# Fitting a nanobody to a greasy site with charged edges

A surface that mixes hydrocarbon with charge sets a binder two tasks: cover the nonpolar side chains, and leave their polar neighbours with water or a suitable partner. The site here, on a bacterial ABM domain-containing protein, is such a surface, built mostly from helices with a short stretch of loop. The binder is a 113-residue nanobody.

All structures and binding effects described here are computed, and none has been measured.

Target sequence: MMYATLLTLNLGPGMRSVAEKLADQFTLVIRGMKGFKSQIHFGDETAGEYSSVTIYESKEDAEASMTANRPKLEQAIKDIVKGPPTIKIYEVYEPKT

Starting nanobody: QVQLVESGGGLVQPGRSLRLSCAASGYAVSRADKAWYRQAPGKQRELVASINIIDKTKYADSVKGRFTISRDNGKNTVYLQMNSLKPEDTAVYYCNVPFTDYWGQGTQVTVSS

Co-folded model of the target and the binder:
Amino acid sequence: MMYATLLTLNLGPGMRSVAEKLADQFTLVIRGMKGFKSQIHFGDETAGEYSSVTIYESKEDAEASMTANRPKLEQAIKDIVKGPPTIKIYEVYEPKT
Amino acid sequence: QVQLVESGGGLVQPGRSLRLSCAASGYAVSRADKAWYRQAPGKQRELVASINIIDKTKYADSVKGRFTISRDNGKNTVYLQMNSLKPEDTAVYYCNVPFTDYWGQGTQVTVSS
Repeated sequence: MMYATLLTLNLGPGMRSVAEKLADQFTLVIRGMKGFKSQIHFGDETAGEYSSVTIYESKEDAEASMTANRPKLEQAIKDIVKGPPTIKIYEVYEPKT
Repeated sequence: QVQLVESGGGLVQPGRSLRLSCAASGYAVSRADKAWYRQAPGKQRELVASINIIDKTKYADSVKGRFTISRDNGKNTVYLQMNSLKPEDTAVYYCNVPFTDYWGQGTQVTVSS
């Protein structure tokens, strides 16, 4: 069963280019994680909120990636964000039709 | 494929200057944090300087006021300007994309009479 992680950052308005650079930097890491399947990045510039969803082959792979990368992310963003990042994990359901 | 290549090391006398270059390929230096580390014989690798994606810089206390990190996005290159070099600056210098396994091969800096 595949699993998804949802990462959300609050950077505040005017920070789109910074959010894009963070995404580019962490894509270099995330694409190499065991069980990586795909990732999409999205955001709301007006709210200053930016997120990614990453799909992994298994729960274990998703949890290992979160454990390995959360401290790296927190260090990279400590001078940038307006609050702690949130990271949540979900089961994936693929519609049968 | 990301590659990092350091250059500019050499043998210099105390008090002289060197500029190290880290040429990147496979992505733009403006899109990520960059760091210089050094490792002297028998010591652990230590952070020397970093520049983050909002251009905030950090320096090891031992190099503050003497070393400057910068980048040239047009040449896709990160620099470490090293002034007033001391024998304790002798080390292999590495550039790195922080939080990744992307490291250069290193360039030797030797400061000696």

Numbering runs sequentially along each chain rather than following an antibody scheme. Each trial makes one substitution in the template, the best nanobody so far.

At the outset, the binder's CDR1 loop meets target Lys21, Asp24 and Gln25. CDR2 covers a nonpolar patch of target Val18, Leu22 and Ile80, and reaches Asp79. CDR3 lies against target Phe26 and its neighbours.

## The nonpolar patches and their rim

If Ile53 to Thr were made in CDR2, would binding suffer?

Prediction: Yes, it would. Ile53 rests against target Val18, Lys21, Leu22 and Ile80, while the variant has no reliable pose. Threonine keeps the branched shape but is smaller and carries a hydroxyl, probably a poor trade among these hydrocarbon neighbours.

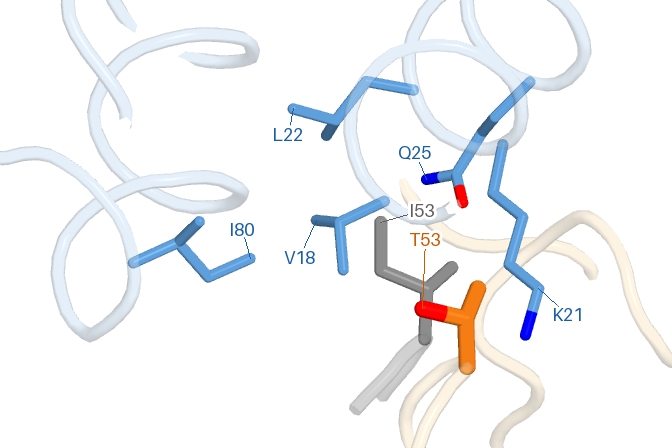
Ile53 to Thr, overlaid on the earlier pose near target Val18, Leu22 and Ile80, with the old side chain gray, the new one orange and target residues blue. Throughout, dashed lines are the polar contacts of just the one model drawn; the text counts only contacts that most of the models share.

Is the Phe99 to Gln variant, in CDR3, a weaker or stronger partner?

Prediction: Weaker, it appears. The phenylalanine ring touches target Phe26, Lys72, Gln75 and Ala76. With glutamine the placement becomes uncertain, suggesting that a flexible amide cannot stand in for a broad, flat surface.

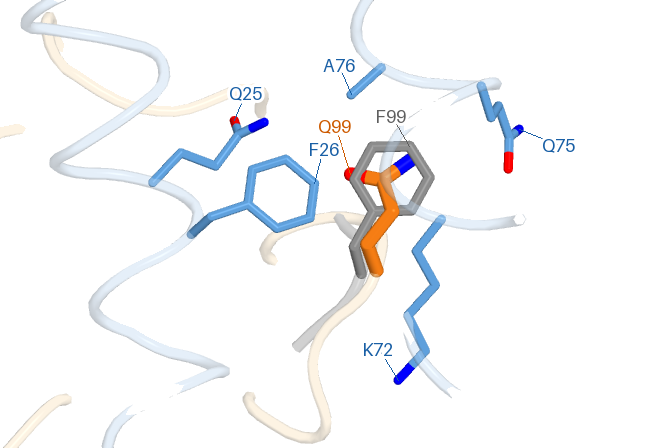
Phe99 to Gln beside target Phe26, Lys72, Gln75 and Ala76.

Does Ile53 to Asp push affinity up or down?

Prediction: Down. No dependable pose replaces isoleucine's fit in the nonpolar patch. Target Lys21 offers an opposite charge nearby, but stripping water from a carboxylate beside Leu22 and Ile80 likely costs more than any pairing returns.

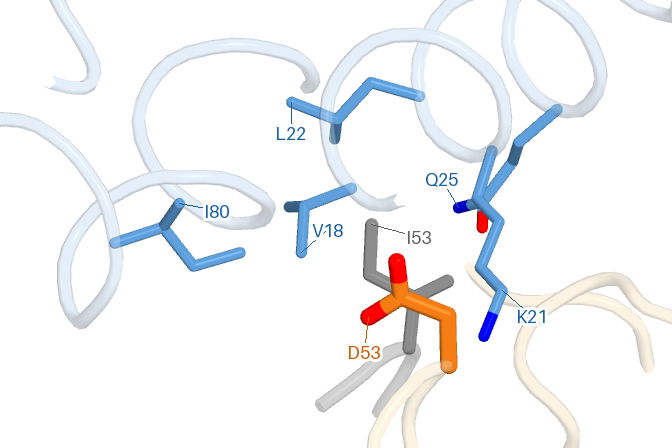
Ile53 to Asp, overlaid on the earlier pose near target Lys21, Leu22 and Ile80.

Would I regret ordering Ile54 to Thr?

Prediction: Probably; binding gets worse. This neighbouring CDR2 isoleucine covers target Val18 and Ile80, and the threonine variant cannot be placed with confidence. A hydroxyl has little to gain from either side chain.

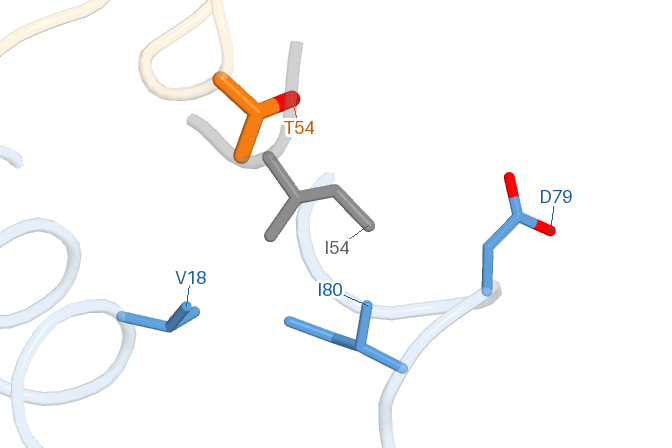
Ile54 to Thr near target Val18, Asp79 and Ile80.

Would Lys56 to Glu, also in CDR2, harm binding?

Prediction: Yes, binding would suffer. Lys56 leans against target Asp79 and forms a salt bridge with it. Glutamate leaves the pose unresolved, plausibly because it turns that attraction into repulsion.

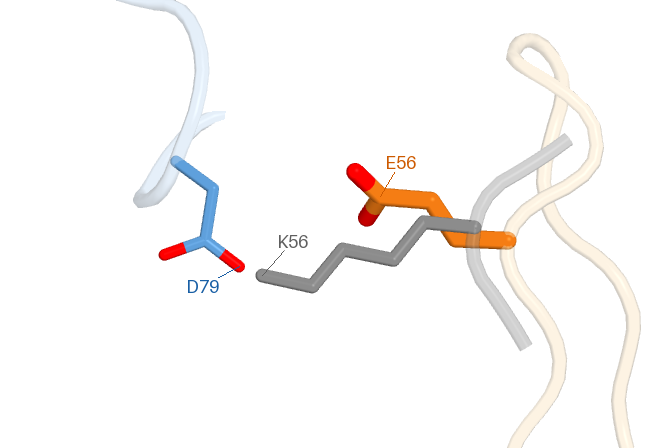
Lys56 to Glu beside target Asp79.

## CDR3 and CDR2 along the helices

Does Pro98 to Leu make a weaker or stronger partner?

Prediction: Apparently neither. This CDR3 proline only grazes target Gln25, and leucine finds no lasting contact. Extra hydrocarbon seems to earn nothing without a surface to cover, so the starting design remains the template.

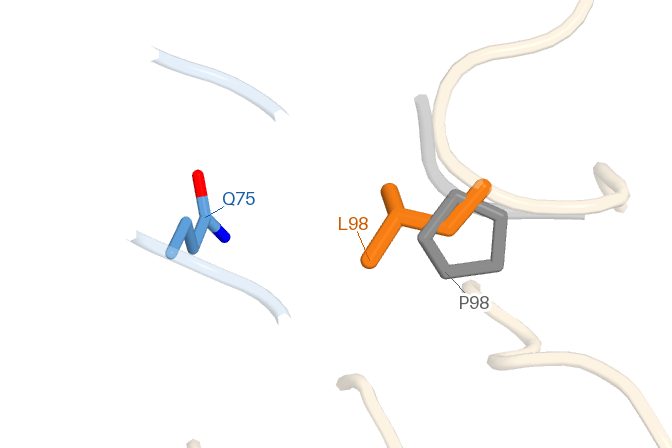
Pro98 to Leu near target Gln75.

Which way does Phe99 to Tyr move affinity?

Prediction: Up. Tyrosine keeps the ring's contacts with target Phe26, Lys72, Gln75 and Ala76, adds Gln25, and makes a backbone hydrogen bond with Lys72. A ring with a polar tip seems well suited to this partly polar patch. This variant becomes the template.

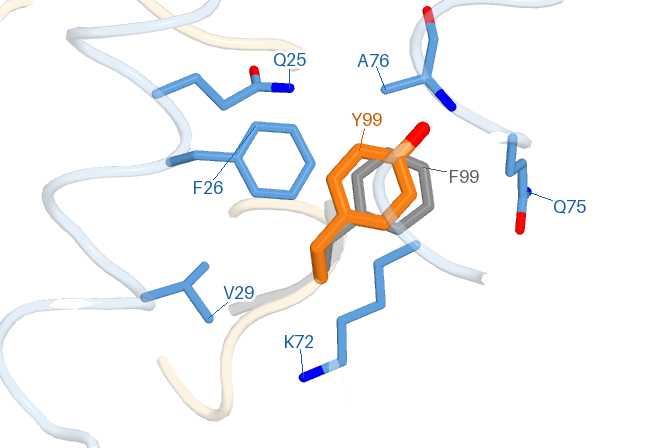
Phe99 to Tyr among target Gln25, Phe26, Lys72, Gln75 and Ala76.

Is Ile53 to Leu an order I'd regret?

Prediction: Probably, as binding weakens. In this template Ile53 touches target Lys21, Leu22 and Ile80, whereas leucine yields no trustworthy pose. The two are isomers that branch at different carbons, so shape seems to matter as well as greasiness.

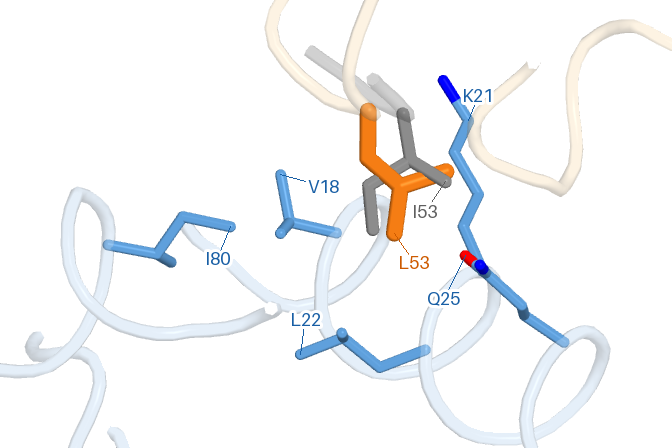
Ile53 to Leu near target Lys21, Leu22 and Ile80.

## Around the target's Asp79 and Ile80

If Lys58 to Arg were made, would binding suffer?

Prediction: No, it would improve. Lys58, in CDR2, sits near the like charge of target Lys78. Arginine still does, but it also forms a salt bridge with target Asp79, and binder Asn52 gains a hydrogen bond to the same aspartate. The longer reach of arginine may be what allows this network. Arg58 joins Tyr99 in the template.

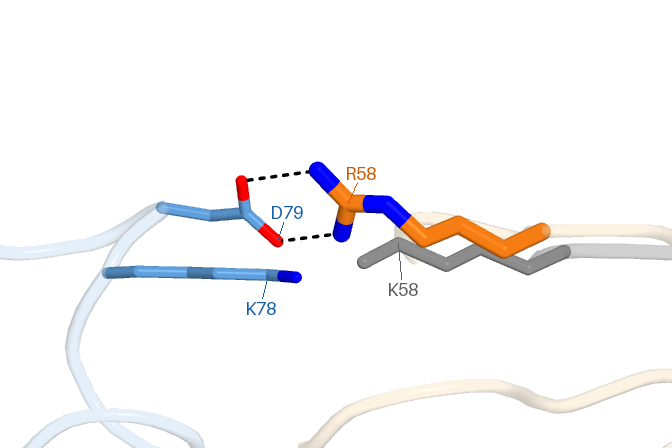
Lys58 to Arg beside target Lys78 and Asp79.

Is the Asn52 to Phe variant weaker or stronger?

Prediction: Much weaker, it appears. Phenylalanine cannot supply the hydrogen bond that this CDR2 asparagine makes to target Asp79, and no convincing pose emerges. The ring may also crowd the charged groups gathered there.

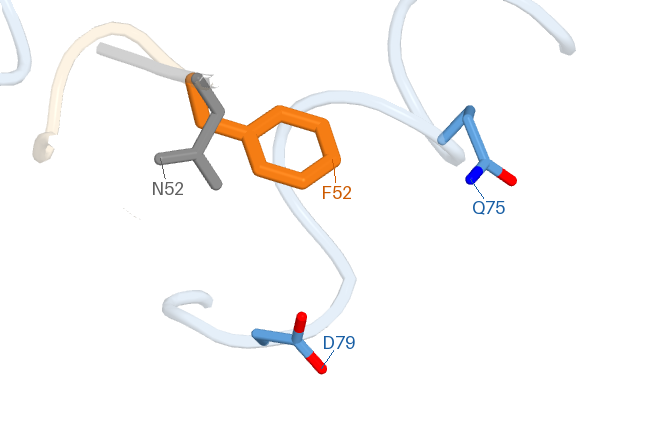
Asn52 to Phe near target Gln75 and Asp79.

Does Ile53 to Phe raise or lower affinity?

Prediction: It lowers it sharply. Isoleucine's fit against target Lys21, Leu22 and Ile80 gives way to an uncertain placement. Phenylalanine is amply hydrophobic, so its bulk and rigid shape are the likelier problem.

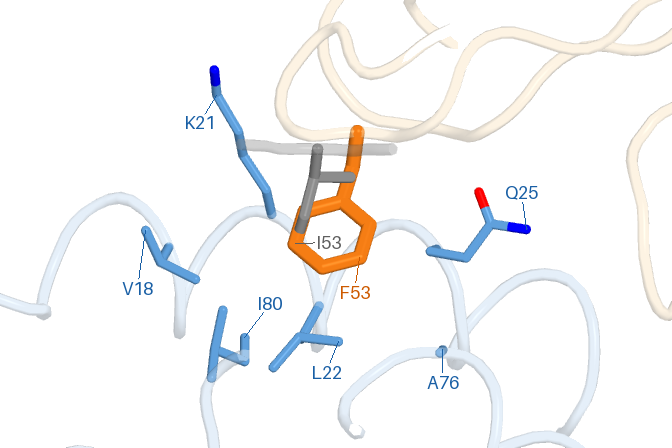
Ile53 to Phe near target Lys21, Leu22 and Ile80.

## The patches at the target's Phe26 and Val18

Would I regret taking Tyr99 back to Phe?

Prediction: Probably; binding declines. The ring still meets target Lys72, Gln75 and Ala76 but loses Gln25 and Phe26. This agrees with the forward substitution and suggests that the hydroxyl helps seat the ring across the patch.

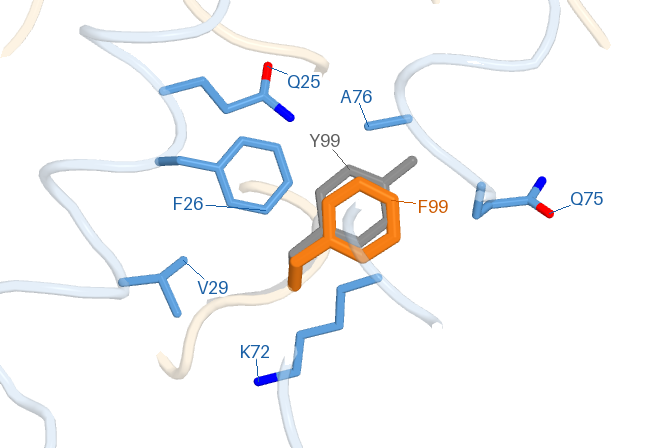
Tyr99 to Phe among target Gln25, Phe26, Lys72, Gln75 and Ala76.

Would binding suffer with Tyr99 to His?

Prediction: Yes, badly. Tyrosine spans from target Gln25 and Phe26 to Lys72, Gln75 and Ala76, while the histidine variant has no credible pose. Its ring is aromatic, but perhaps too small and polar to cover the same ground.

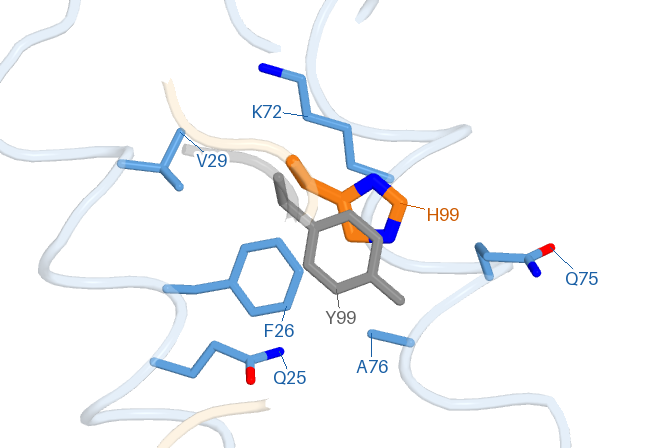
Tyr99 to His near target Phe26, Lys72 and Ala76.

Is Ile54 to Leu a weaker or stronger partner for the target?

Prediction: Far weaker, it appears. Leucine still touches target Val18 and Ile80, but its neighbours lose ground. Binder Asn52 drops its hydrogen bond to target Asp79, binder Lys56 no longer nestles against that aspartate, and binder Ile53 leaves target Ile80. The altered branching may shift the whole loop.

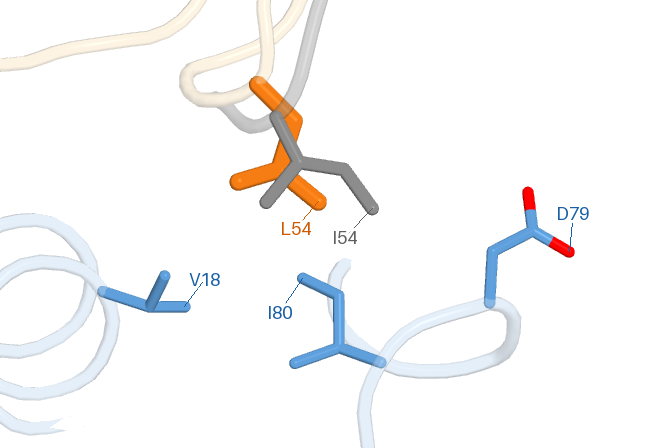
Ile54 to Leu beside target Val18, Asp79 and Ile80.

With Arg58 now in the template, does Ile53 to Leu push affinity up or down?

Prediction: Down again. Leucine keeps target Lys21 and Leu22 but misses Ile80, and binder Ile54 loses target Val18. Binder Pro98 gains a backbone hydrogen bond with target Gln25, which apparently cannot repay the poorer nonpolar fit.

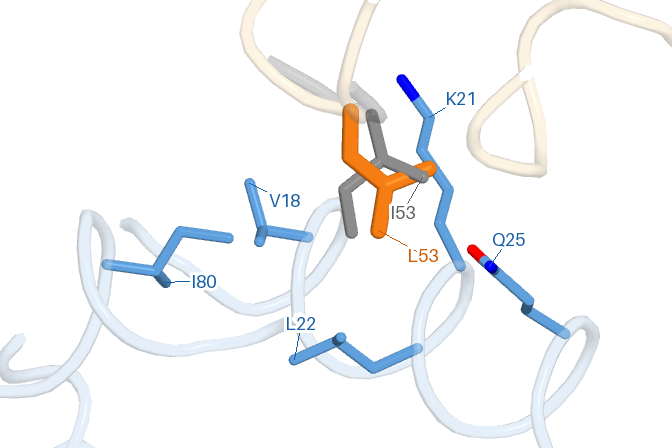
Ile53 to Leu among target Val18, Lys21, Leu22 and Ile80.

Is Tyr99 to Asp something I'd regret ordering?

Prediction: Probably; binding gets much worse. The ring that bridges two target helices is gone, and the pose is left in doubt. A short carboxylate seems a poor cover for target Phe26 and Ala76, even with Lys72 nearby.

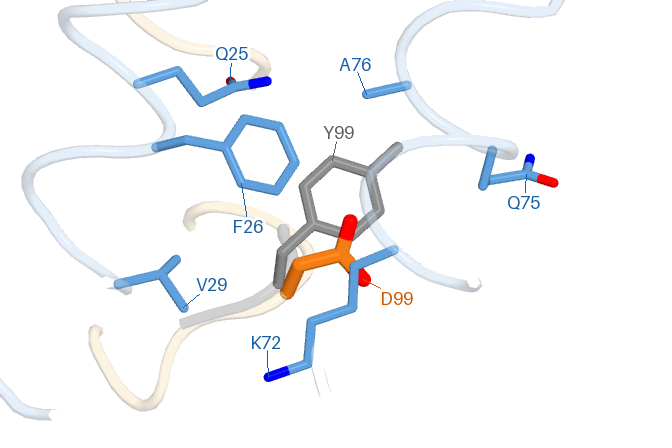
Tyr99 to Asp, overlaid on the earlier pose near target Phe26, Lys72 and Ala76.

If Ile53 to Tyr were made, would binding suffer?

Prediction: Yes, severely. No firm placement is found for the variant. As with phenylalanine, the ring is probably too large for the space isoleucine fills between target Lys21, Leu22 and Ile80. The template still carries only Arg58 and Tyr99 as substitutions.

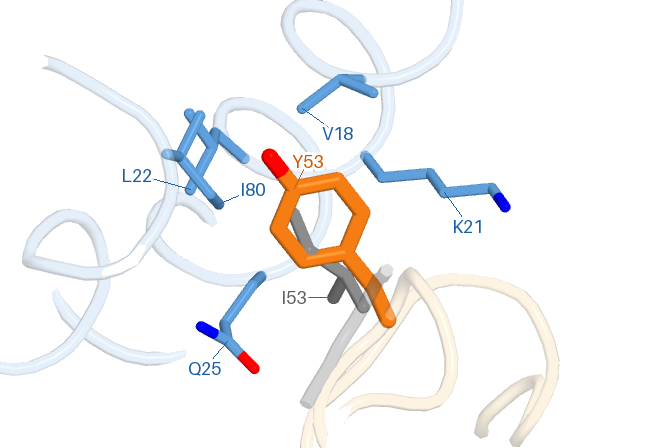
Ile53 to Tyr, overlaid on the earlier pose near target Lys21, Leu22 and Ile80.

## The CDR1 loop

Does Ser30 to Gly give a weaker or stronger partner?

Prediction: Apparently neither. Serine just brushes target Lys21 and glycine has no persistent contact, but the surroundings rearrange. Binder Tyr27 picks up target Thr27 and Arg31, and binder Ala28 meets target Asp24. Meanwhile the binder's own Arg31 loses its close fit against that aspartate, and its Tyr99 loses target Gln25 and Phe26. Gains and losses may cancel, and the template keeps serine.

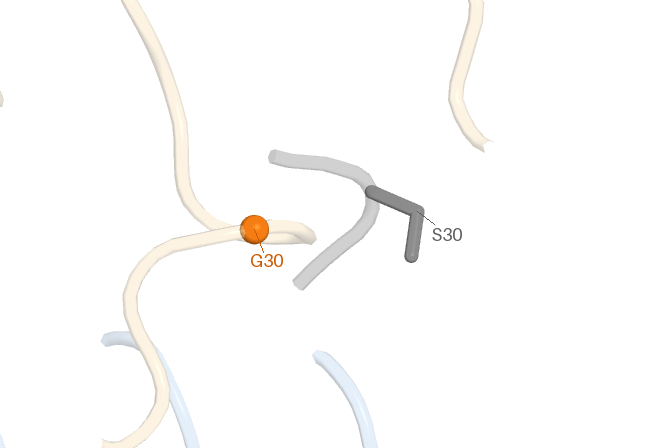
Ser30 to Gly, with the old binder overlaid on the new pose and no target residue close enough to draw.

Does Lys34 to Glu push affinity up or down?

Prediction: Up, by a large margin. Neither side chain holds a steady contact with the target. Elsewhere, binder Tyr99 regains the backbone hydrogen bond with target Lys72, which had lapsed in the template, and binder Tyr102 leaves target Leu28. These shifts do not explain so large a gain, though the charge reversal might act on loop shape or longer-range electrostatics. This variant becomes the template.

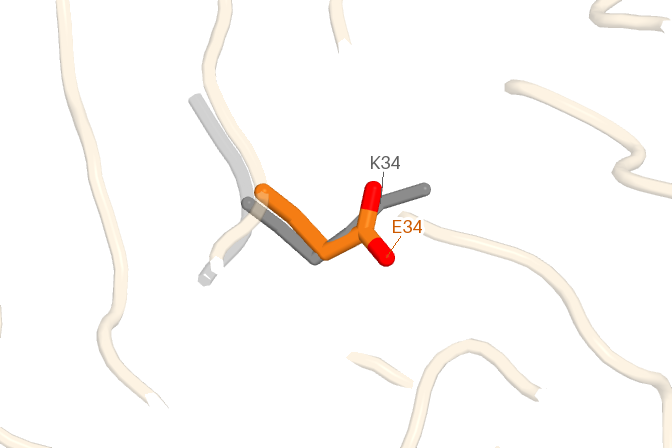
Lys34 to Glu, with no target residue close enough to draw.

## What this target wants from a binder

The best design carries Lys34 to Glu, Lys58 to Arg and Phe99 to Tyr. It is predicted to bind far better than the starting nanobody, with a confidently modelled interface.

Final nanobody: QVQLVESGGGLVQPGRSLRLSCAASGYAVSRADEAWYRQAPGKQRELVASINIIDKTRYADSVKGRFTISRDNGKNTVYLQMNSLKPEDTAVYYCNVPYTDYWGQGTQVTVSS

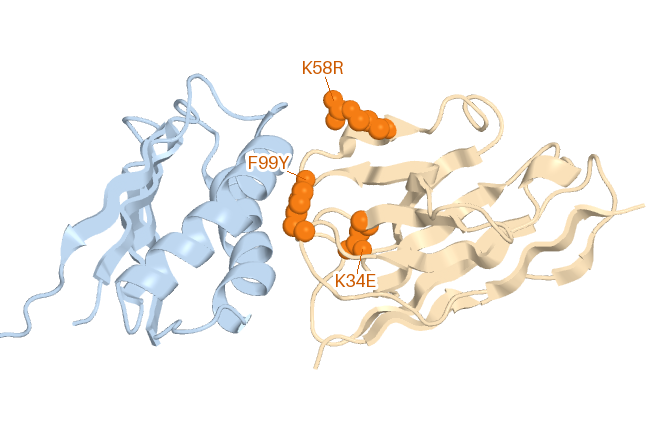
The final complex, with the target pale blue, the binder pale orange and side chains that differ from the start as orange spheres.

The predictions favor isoleucine at binder positions 53 and 54, together covering target Val18, Lys21, Leu22 and Ile80. At binder position 99 they favor tyrosine, reaching from target Gln25 and Phe26 across to Lys72, Gln75 and Ala76, with phenylalanine the poorer ring.

Around target Asp79, they favor hydrogen bond donors and positive charge, supplied by binder Asn52, Lys56 and Arg58. Glutamate is preferred to lysine at binder position 34, for reasons the contacts leave open. In CDR1, binder Arg31 forms a salt bridge with target Asp24 and binder Asp33 hydrogen bonds to target Gln25, although no trial tests either.

The predictions argue against polar side chains or even leucine at binder positions 53 and 54, aromatic rings at 52 or 53, a negative charge at 56, and smaller polar residues at 99. The substitutions tried at 30 and 98 make little predicted difference. Overall, the modelled site rewards a close match of shape on its nonpolar patches and complementary charge along their edge.